Mutational analysis of a minibinder against a Bacteroidia endonuclease domain-containing protein

The starting design is a 66-residue minibinder that lays its first and third helices against an endonuclease domain-containing protein from Bacteroidia. All structures and binding effects described here are computed predictions, not measurements.

Target sequence, possibly one domain of the protein: MKYSEIKARASELRKNQTPSEKLLWQNLRKHKLIGKKFLRQHPIVYESRGNEHFFFVPDFYCAQVKLAVELDGKIHEKTIERDTHRDSILNSMGIRIVRINNEELMDMDSVLKRIELALKQ

Starting binder sequence: EEEEEDEEDDELQDQMFDADMQFQRLAQQNEEEAIRFALRQLRRAGNREWQPILLSEMISLYLFFR

Computed backbone of the complex, before any changes:
């Protein structure tokens, strides 16, 4: 995918947040979680071959600690394939990924504590 | 809440992604020029909150994977 297309997709995702994304964002925005800055739908290009770019767009990203947070929906609602190769590259870049199921947001305090513990590592 | 601050962050994220694109393009041609470009972006970002962190990450990742 070209850089301009990646940028446009990320912008689209920010404008069209799912209900789960909006709920978590209200708890992460404006440095609410231990003073850390989170960005929404921040594209990370992890490999390029000419004008072809391979990228990852975490739902939320804290650059200060290189922590990505992804919300996973139910298996049957969306086909989301976990790319083991991509995750390996991201980990070698120092980027850690916390994956949270949408159903876990029913206990927001537990979710925020899990993210906080990851931020403190 | 103040959605205008979120929109300002969105615009700055787009600008940072454009800088990453230009850095990668320069690095394919001349590593020293790419690094000088990145340092100029860091200087312009100054002590802003998250932009210098992302720019430093961009440089570090390039040096790690080259």
């Amino acid at each position: 995918m070209k850089y301009s297309e990646i940028k446009a997709r990320a912008s689209e995702l920010r404008k069209n947040q799912t209900p789960s994304e909006k709920l978590l964002w209200q708890n992460l925005r404006k440095h609410k979680l231990i003073g850390k800055k989170f960005l929404r739908q921040h594209p990370i290009v992890y490999e390029s071959r000419g004008n072809e770019h391979f990228f990852f767009v975490p739902d939320f990203y804290c650059a200060q600690v290189k922590l990505a947070v992804e919300l996973d929906g139910k298996i049957h609602e969306k086909t989301i394939e976990r790319d083991t190769h991509r995750d390996s590259i991201l980990n070698s870049m120092g980027i850690r990924i916390v994956r949270i199921n949408n159903e876990e947001l029913m206990d927001m305090d537990s979710v925020l504590k899990r993210i906080e513990l990851a931020l403190k590592q | 809440e103040e959605e205008e601050e979120d929109e300002e962050d969105d615009e700055l994220q787009d600008q940072m992604f454009d800088a990453d694109m230009q850095f990668q393009r320069l690095a394919q041609q001349n590593e020293e020029e790419a690094i000088r470009f990145a340092l100029r972006q860091l200087r312009r970002a100054g002590n802003r909150e998250w932009q210098p962190i992302l720019l430093s990450e961009m440089i570090s990742l390039y040096l790690f994977f080259r």

On binder helix 1, Glu5, Asp6, Asp9, Asp10, Asp14 and Asp18 form salt bridges across a basic surface made of target Lys7, Arg14, Arg29, Lys30, Lys37 and Arg40. Binder Phe17 and Met21 add nonpolar contacts around target Tyr3. On helix 3, Trp50 rests against target Lys37 and Leu39, and Ile53 meets target Gln64. Below, residues belong to the binder unless assigned to the target.

1. Gln22Glu/Ser56Ala is predicted to improve binding over the starting design. Position 22 has no stable target contact in either form. Ser56 also has none, whereas Ala56 grazes target Ala63 and Gln64. Alanine may suit this spot and stabilize helix 3, although the two mutations are not separated. This mutant becomes the current lead.

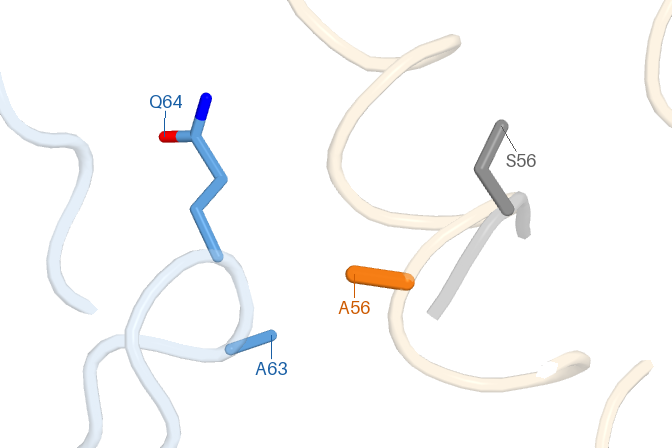
Ser56Ala is shown near target Ala63 and Gln64, with the old binder overlaid on the new pose, the old side chain gray, the new one orange and target residues blue. Throughout, dashed lines are the polar contacts of just the one model drawn; a bond that most other predictions lack is treated as absent in the text.

2. Glu57Leu is predicted to strengthen binding and is carried forward. Glu57 on helix 3 hydrogen-bonds to target His42 and touches target Ala63; leucine gives up the hydrogen bond and packs against both. Met16 and Ile53 also gain contact with target Leu39. This patch probably rewards nonpolar packing more than a polar bond from a partly buried carboxylate.

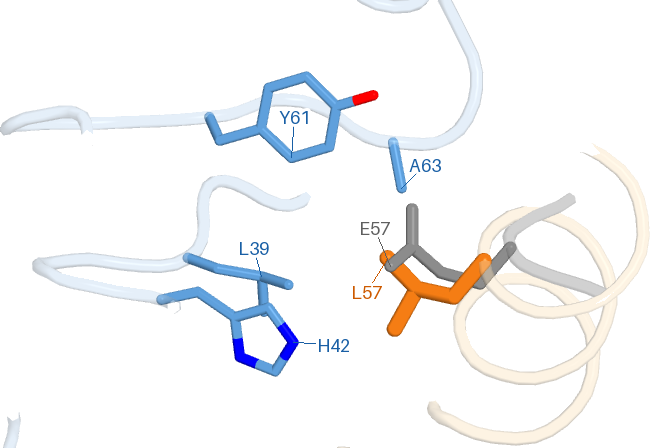
Glu57Leu is shown with target Leu39, His42, Tyr61 and Ala63.

3. Asp9Asn/Leu57Tyr/Phe65Gln scores far below the current lead. In the lead, Asp9 pairs with target Lys37, Leu57 fits against target His42 and Ala63, and Phe65 meets target Tyr46. The mutant cannot be placed reliably, so lost charge, crowding by tyrosine and lost aromatic packing all remain possible causes.

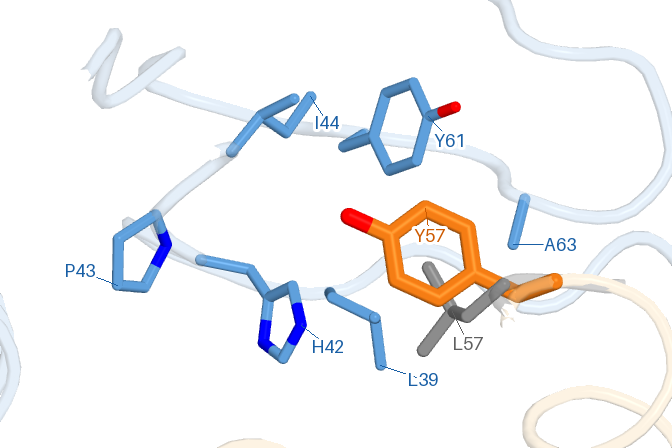
Leu57Tyr is shown among target Leu39, His42, Tyr61 and Ala63.

4. Glu2Asp leaves predicted binding essentially unchanged. Glu2 lies against target Arg29 and makes a backbone hydrogen bond to it, while the shorter aspartate has no persistent contact. These interactions at the tip of helix 1 appear to contribute little, and the lead keeps Glu2.

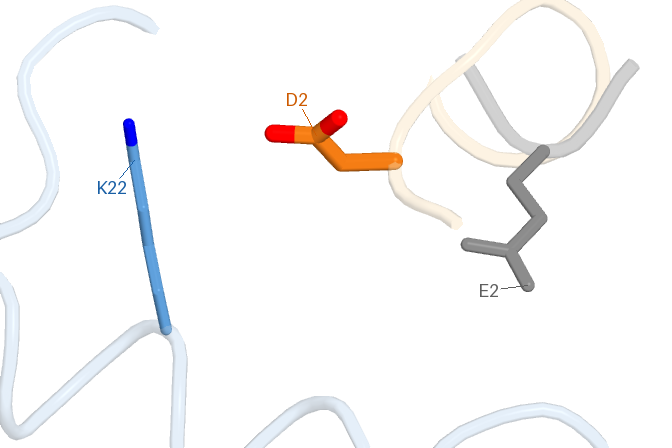
Glu2Asp is shown with target Lys22, the old binder overlaid on the new pose.

5. Ser60Leu is predicted to impair binding severely and is not kept. Ser60 on helix 3 only brushes target Lys66 and Met93. A larger side chain may be hard to fit among its present neighbors, but the mutant yields no dependable binding geometry to show the cause.

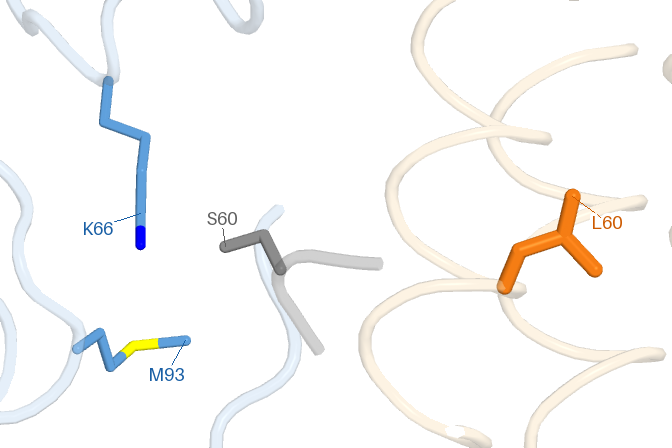
Ser60Leu is overlaid on the earlier design's pose beside target Lys66 and Met93.

6. Ile53Val/Ser60Leu/Phe64His is expected to enhance affinity and becomes the current lead. Val53 keeps contact with target Lys37 and Leu39 but releases target Gln64, which Pro52 now meets. Leu60 settles against target Lys66, Met93 and Ile95. His64 retains packing with target Tyr46 and Met93, loses target Ser92, and adds a hydrogen bond to the target Tyr46 backbone. Phe65 gains target Val45 and Glu47. Since Ser60Leu alone scores poorly, one or both accompanying mutations probably help leucine fit this largely hydrophobic patch.

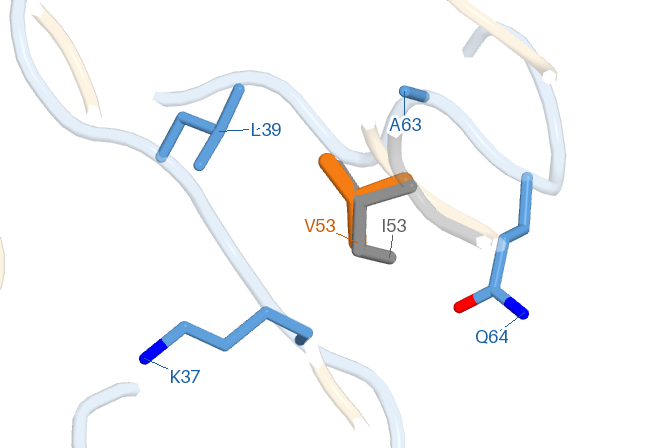
Ile53Val is shown with target Lys37, Leu39, Ala63 and Gln64.

7. Asp20Glu/Gln24Leu scores about level with the current lead and is not adopted. Neither original residue holds a target contact. Glu20 reaches target His42 with a hydrogen bond, Leu24 skims target Val45 and Ser48, and Asp18 and Met21 gain contacts too. Added contacts thus need not bring a predicted benefit.

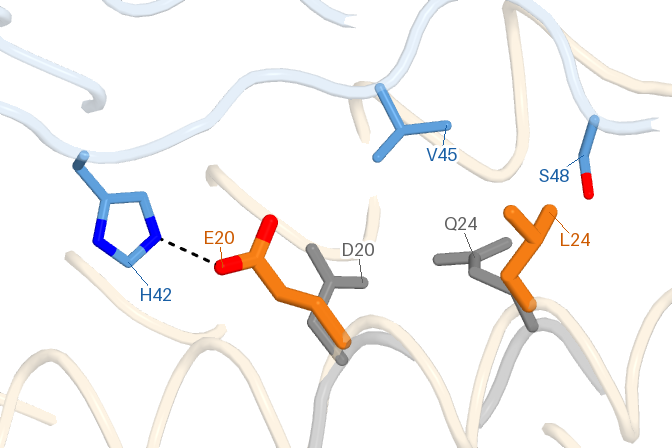
Asp20Glu and Gln24Leu are shown with target His42, Val45 and Ser48.

8. With Gln13His/Asp14Glu/Ala45Ile, predicted binding is stronger, and all three mutations are carried forward. Like glutamine, His13 touches target Leu39 and hydrogen-bonds to target His42. It trades a bond to the target Arg40 backbone for one to target Arg14, and also lies against target Arg14 and His42. Glu14 keeps the contact with target Lys7 and the salt bridge to target Arg14, adding a hydrogen bond to target Ser11. Position 45 stays off the interface, so the histidine ring and the longer acid are the likelier contributors, though neither is isolated.

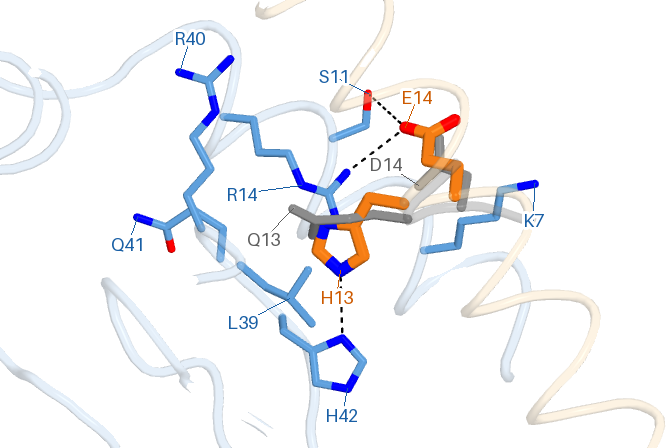
Gln13His and Asp14Glu are shown with target Lys7, Ser11, Arg14, Leu39, Arg40 and His42.

9. Glu5Gln/Asp18Asn is expected to reduce affinity sharply. In the lead, Glu5 forms salt bridges with target Arg29 and Lys30, and Asp18 with target Lys7. The mutant has no trustworthy placement. Because the amides preserve size while removing charge, the result suggests that one or both charges matter.

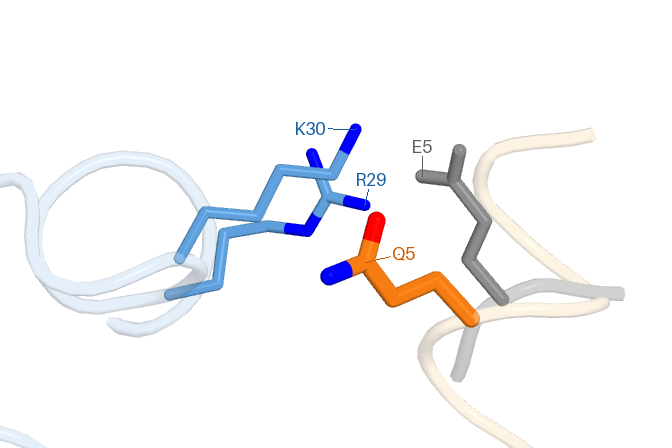
Glu5Gln is shown with target Arg29 and Lys30.

10. His13Ile/Leu57Met is predicted to weaken binding greatly. Ile13 retains only target Leu39, losing the hydrogen bonds and packing with target Arg14 and His42. Met57 retains target His42 but loses target Leu39 and Ala63. Both mutations thin the contacts where helices 1 and 3 share the target surface, and either could be responsible.

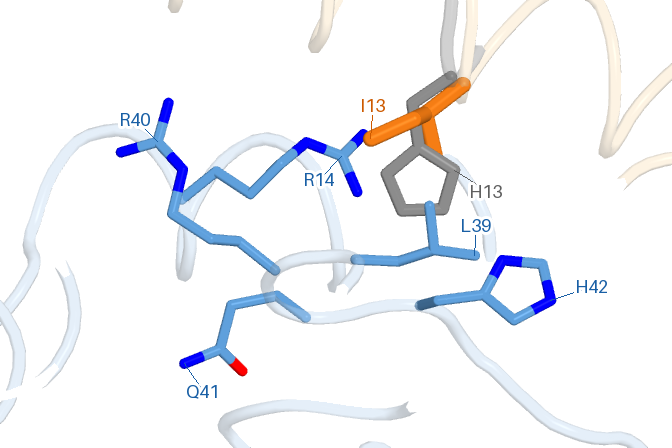
His13Ile is shown with target Arg14, Leu39, Arg40 and His42.

11. For Asp6Trp/Phe17Leu/Ala56Glu, predicted binding is much weaker. Asp6 hydrogen-bonds to target Trp25 and pairs with target Arg29, whereas Trp6 lies against target Lys15 and Arg40. Leu17 keeps target Pro43 but loses target Lys7, and Glu56 still touches target Ala63. Losing the polar interactions of Asp6 is a plausible cause, although the other mutations may add to it.

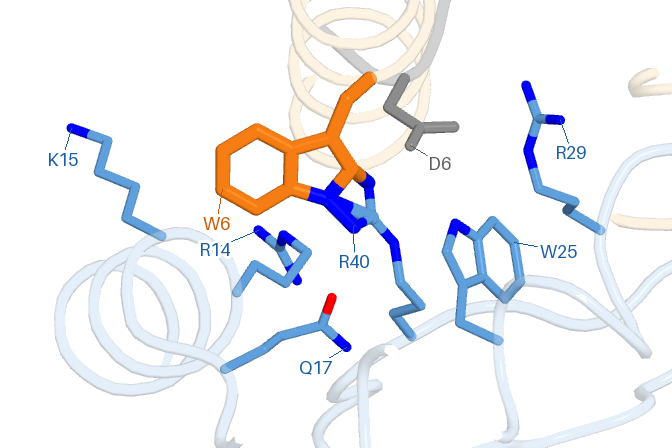
Asp6Trp is shown with target Lys15, Trp25, Arg29 and Arg40.

12. Glu2Val/Asp18Asn/Trp50Tyr scores far below the current lead. Its position on the target is uncertain. The original residues contact target Arg29 (Glu2), target Lys7 (Asp18), and target Lys37 and Leu39 (Trp50). Asp18Asn also occurs in mutant 9, which casts suspicion on the lost salt bridge without isolating it.

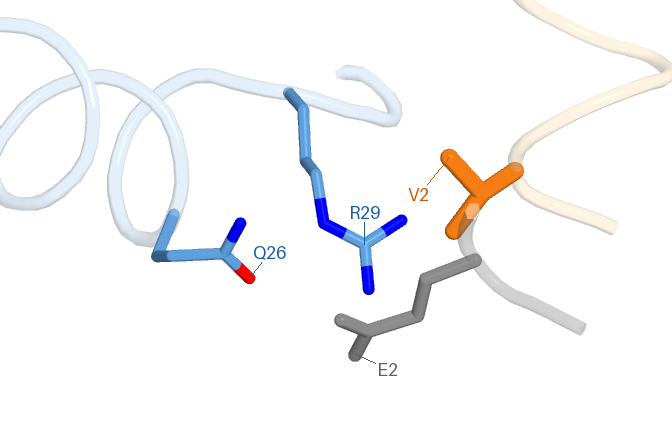
Glu2Val is shown with target Gln26 and Arg29.

13. Asp9Glu/Asp10Lys/Phe17Ala is predicted to impair binding heavily, and no reliable complex emerges. In the lead, Asp9 and Asp10 pair with target Lys37 and Arg40, respectively, and Phe17 covers target Lys7 and Pro43. Lys10 would bring positive charge toward an arginine, and Ala17 removes a broad packing surface; either seems more disruptive than lengthening the acid at position 9.

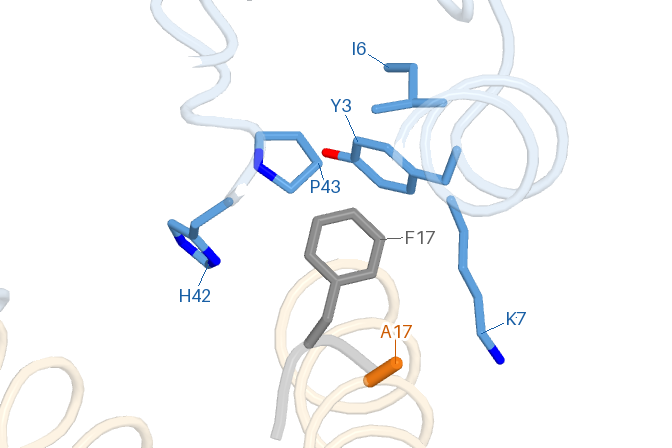
Phe17Ala is overlaid on the earlier design's pose near target Tyr3, Ile6, Lys7 and Pro43.

14. Asp10Glu/Glu49Gln/Phe65Asp is expected to reduce affinity substantially. Glu10 pairs with target Arg14 in place of target Arg40, Gln49 loses target His31, and Asp65 gives up the packing with target Val45, Tyr46 and Glu47. The binder shifts, with Glu5 gaining a salt bridge to target Lys37 and Asp6 leaving target Trp25 for target Arg40. The disturbance therefore extends beyond the mutated sites.

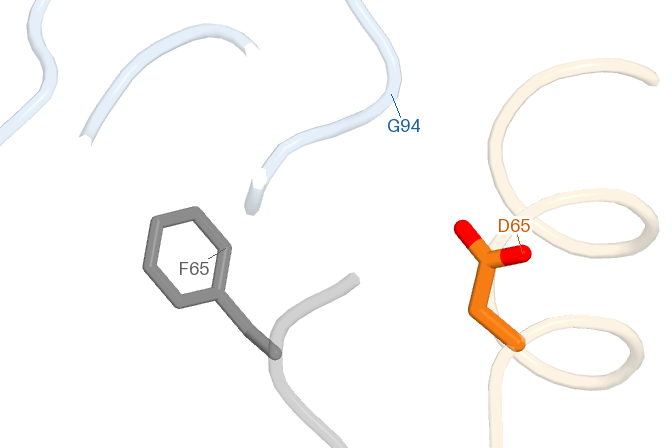
Phe65Asp is shown with target Gly94, the old binder overlaid on the new pose.

15. With Asp10Leu/Glu14Phe/Leu61Val, predicted binding is far weaker, and the mutant's contacts cannot be assigned. Nonpolar side chains cannot reproduce the salt bridges from Asp10 to target Arg40 and from Glu14 to target Arg14. That loss probably matters more than shortening Leu61, which makes only glancing contact with target Val45 and Met93.

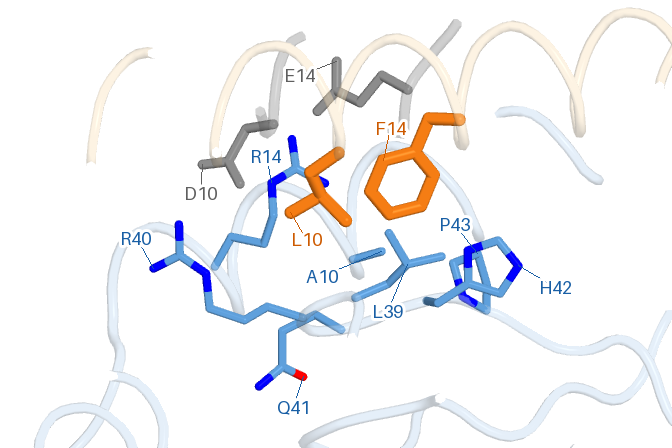
Glu14Phe and Asp10Leu are shown with target Ala10, Arg14, Leu39, Arg40 and His42.

16. Asp6Tyr is predicted to weaken binding markedly. Tyrosine leans on target Arg40, abandoning the hydrogen bond and packing with target Trp25 and the salt bridge with target Arg29. Contacts elsewhere on helix 1 rearrange, including loss of the bond from Glu14 to target Ser11. This single mutation isolates position 6 and suggests that aromatic bulk cannot replace its carboxylate.

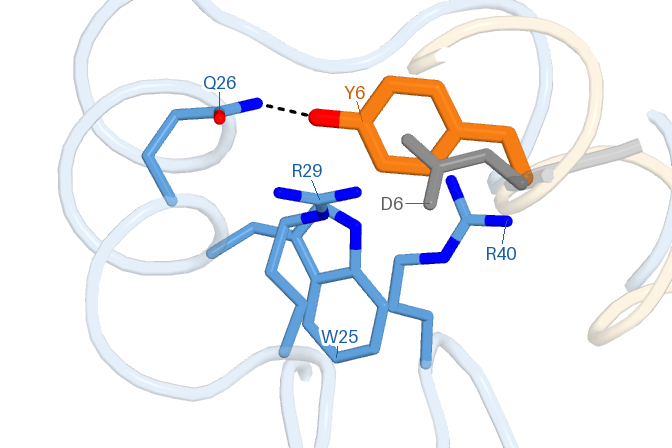
Asp6Tyr is shown with target Trp25, Gln26, Arg29 and Arg40.

17. Asp10Tyr/Glu49Arg scores far below the current lead and gives no well-defined arrangement on the target. Tyr10 removes the charge that pairs with target Arg40, while Arg49 reverses the charge of a loop residue touching target His31. Both plausibly make the binder less complementary to this basic surface.

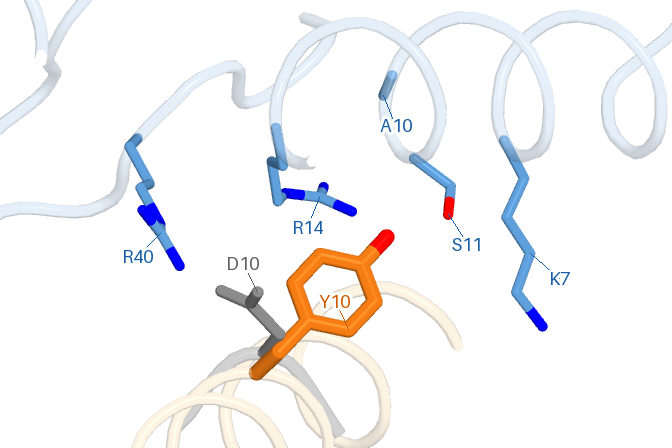
Asp10Tyr is overlaid on the earlier design's pose near target Lys7, Ser11, Arg14 and Arg40.

18. Ala56Arg/Leu60Ile/His64Phe is expected to reduce affinity greatly. With no credible bound structure, explanations rest on the lead. Arginine may crowd target Ala63, and β-branched isoleucine may fit target Lys66, Met93 and Ile95 poorly. Phenylalanine cannot make the side-chain hydrogen bond to the target Tyr46 backbone. Earlier leads tolerate Phe64 beside Ser60, but here, as in mutant 5, it accompanies a bulky residue at position 60.

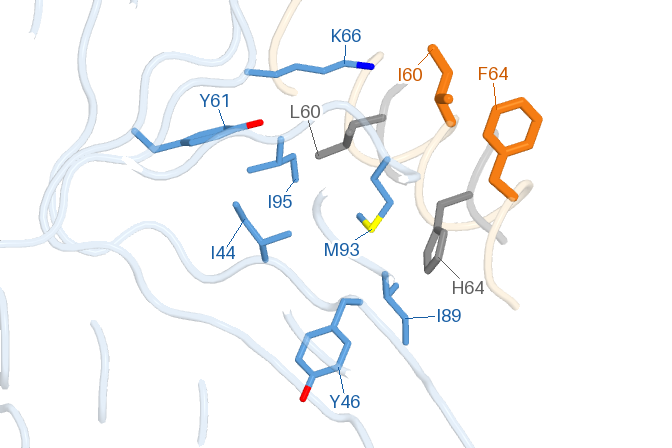
Leu60Ile and His64Phe are shown with target Tyr46, Lys66, Met93 and Ile95.

19. Asp6Glu is predicted to impair binding and is not kept. Glutamate preserves the salt bridge with target Arg29 but loses the hydrogen bond and packing with target Trp25. The penalty is smaller than for tyrosine, suggesting that charge meets part of the requirement and the shorter reach of aspartate also matters.

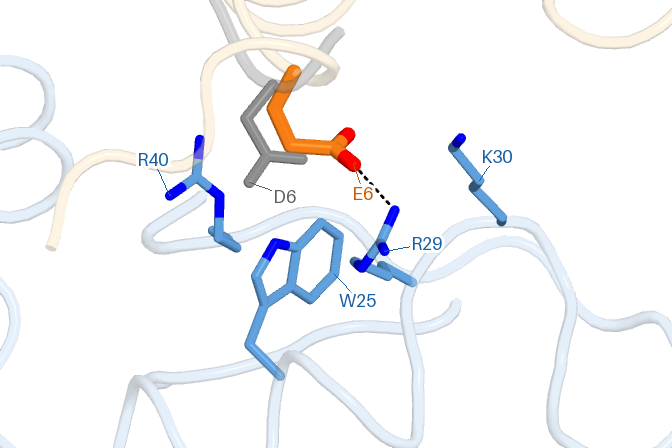
Asp6Glu is shown with target Trp25, Arg29, Lys30 and Arg40.

The best design overall is mutant 8, which carries Gln13His/Asp14Glu/Gln22Glu/Ala45Ile/Ile53Val/Ser56Ala/Glu57Leu/Ser60Leu/Phe64His. Its predicted binding is far stronger than that of the starting design, and its interface is modeled with confidence.

Final binder sequence: EEEEEDEEDDELHEQMFDADMEFQRLAQQNEEEAIRFALRQLRRIGNREWQPVLLALMILLYLHFR

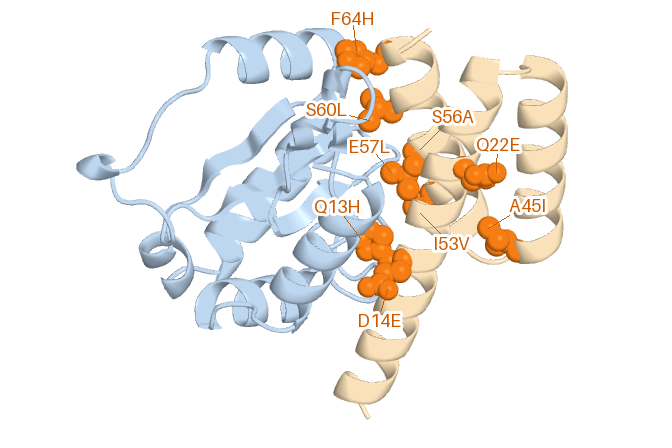
The final complex is shown with the target pale blue, the binder pale orange and side chains that differ from the start as orange spheres.

Against this target, the predictions favor an acidic helix 1 paired with a largely nonpolar helix 3. Acids at binder positions 5, 6, 9, 10, 14 and 18 match the target's lysines and arginines. The clearest individual preference among them is aspartate at position 6, which engages both target Trp25 and Arg29. His13 supplies hydrogen bonds and ring packing with target Arg14 and His42, while Phe17 covers target Lys7 and Pro43.

On helix 3, the favored set is Trp50 and Val53 over target Lys37 and Leu39, a small Ala56 beside target Ala63, and Leu57 against target Leu39, His42 and Ala63. Leu60 suits target Met93 and Ile95 when accompanied by Val53 and His64, with His64 bonding to the target Tyr46 backbone and Phe65 packing alongside. Most of these preferences rest on combined mutations, although Leu57 has support of its own. The predictions argue against neutralizing or reversing the acids that form salt bridges, enlarging position 6, placing polar residues at position 65, or adding bulk at position 60 without adjusting the rest of helix 3.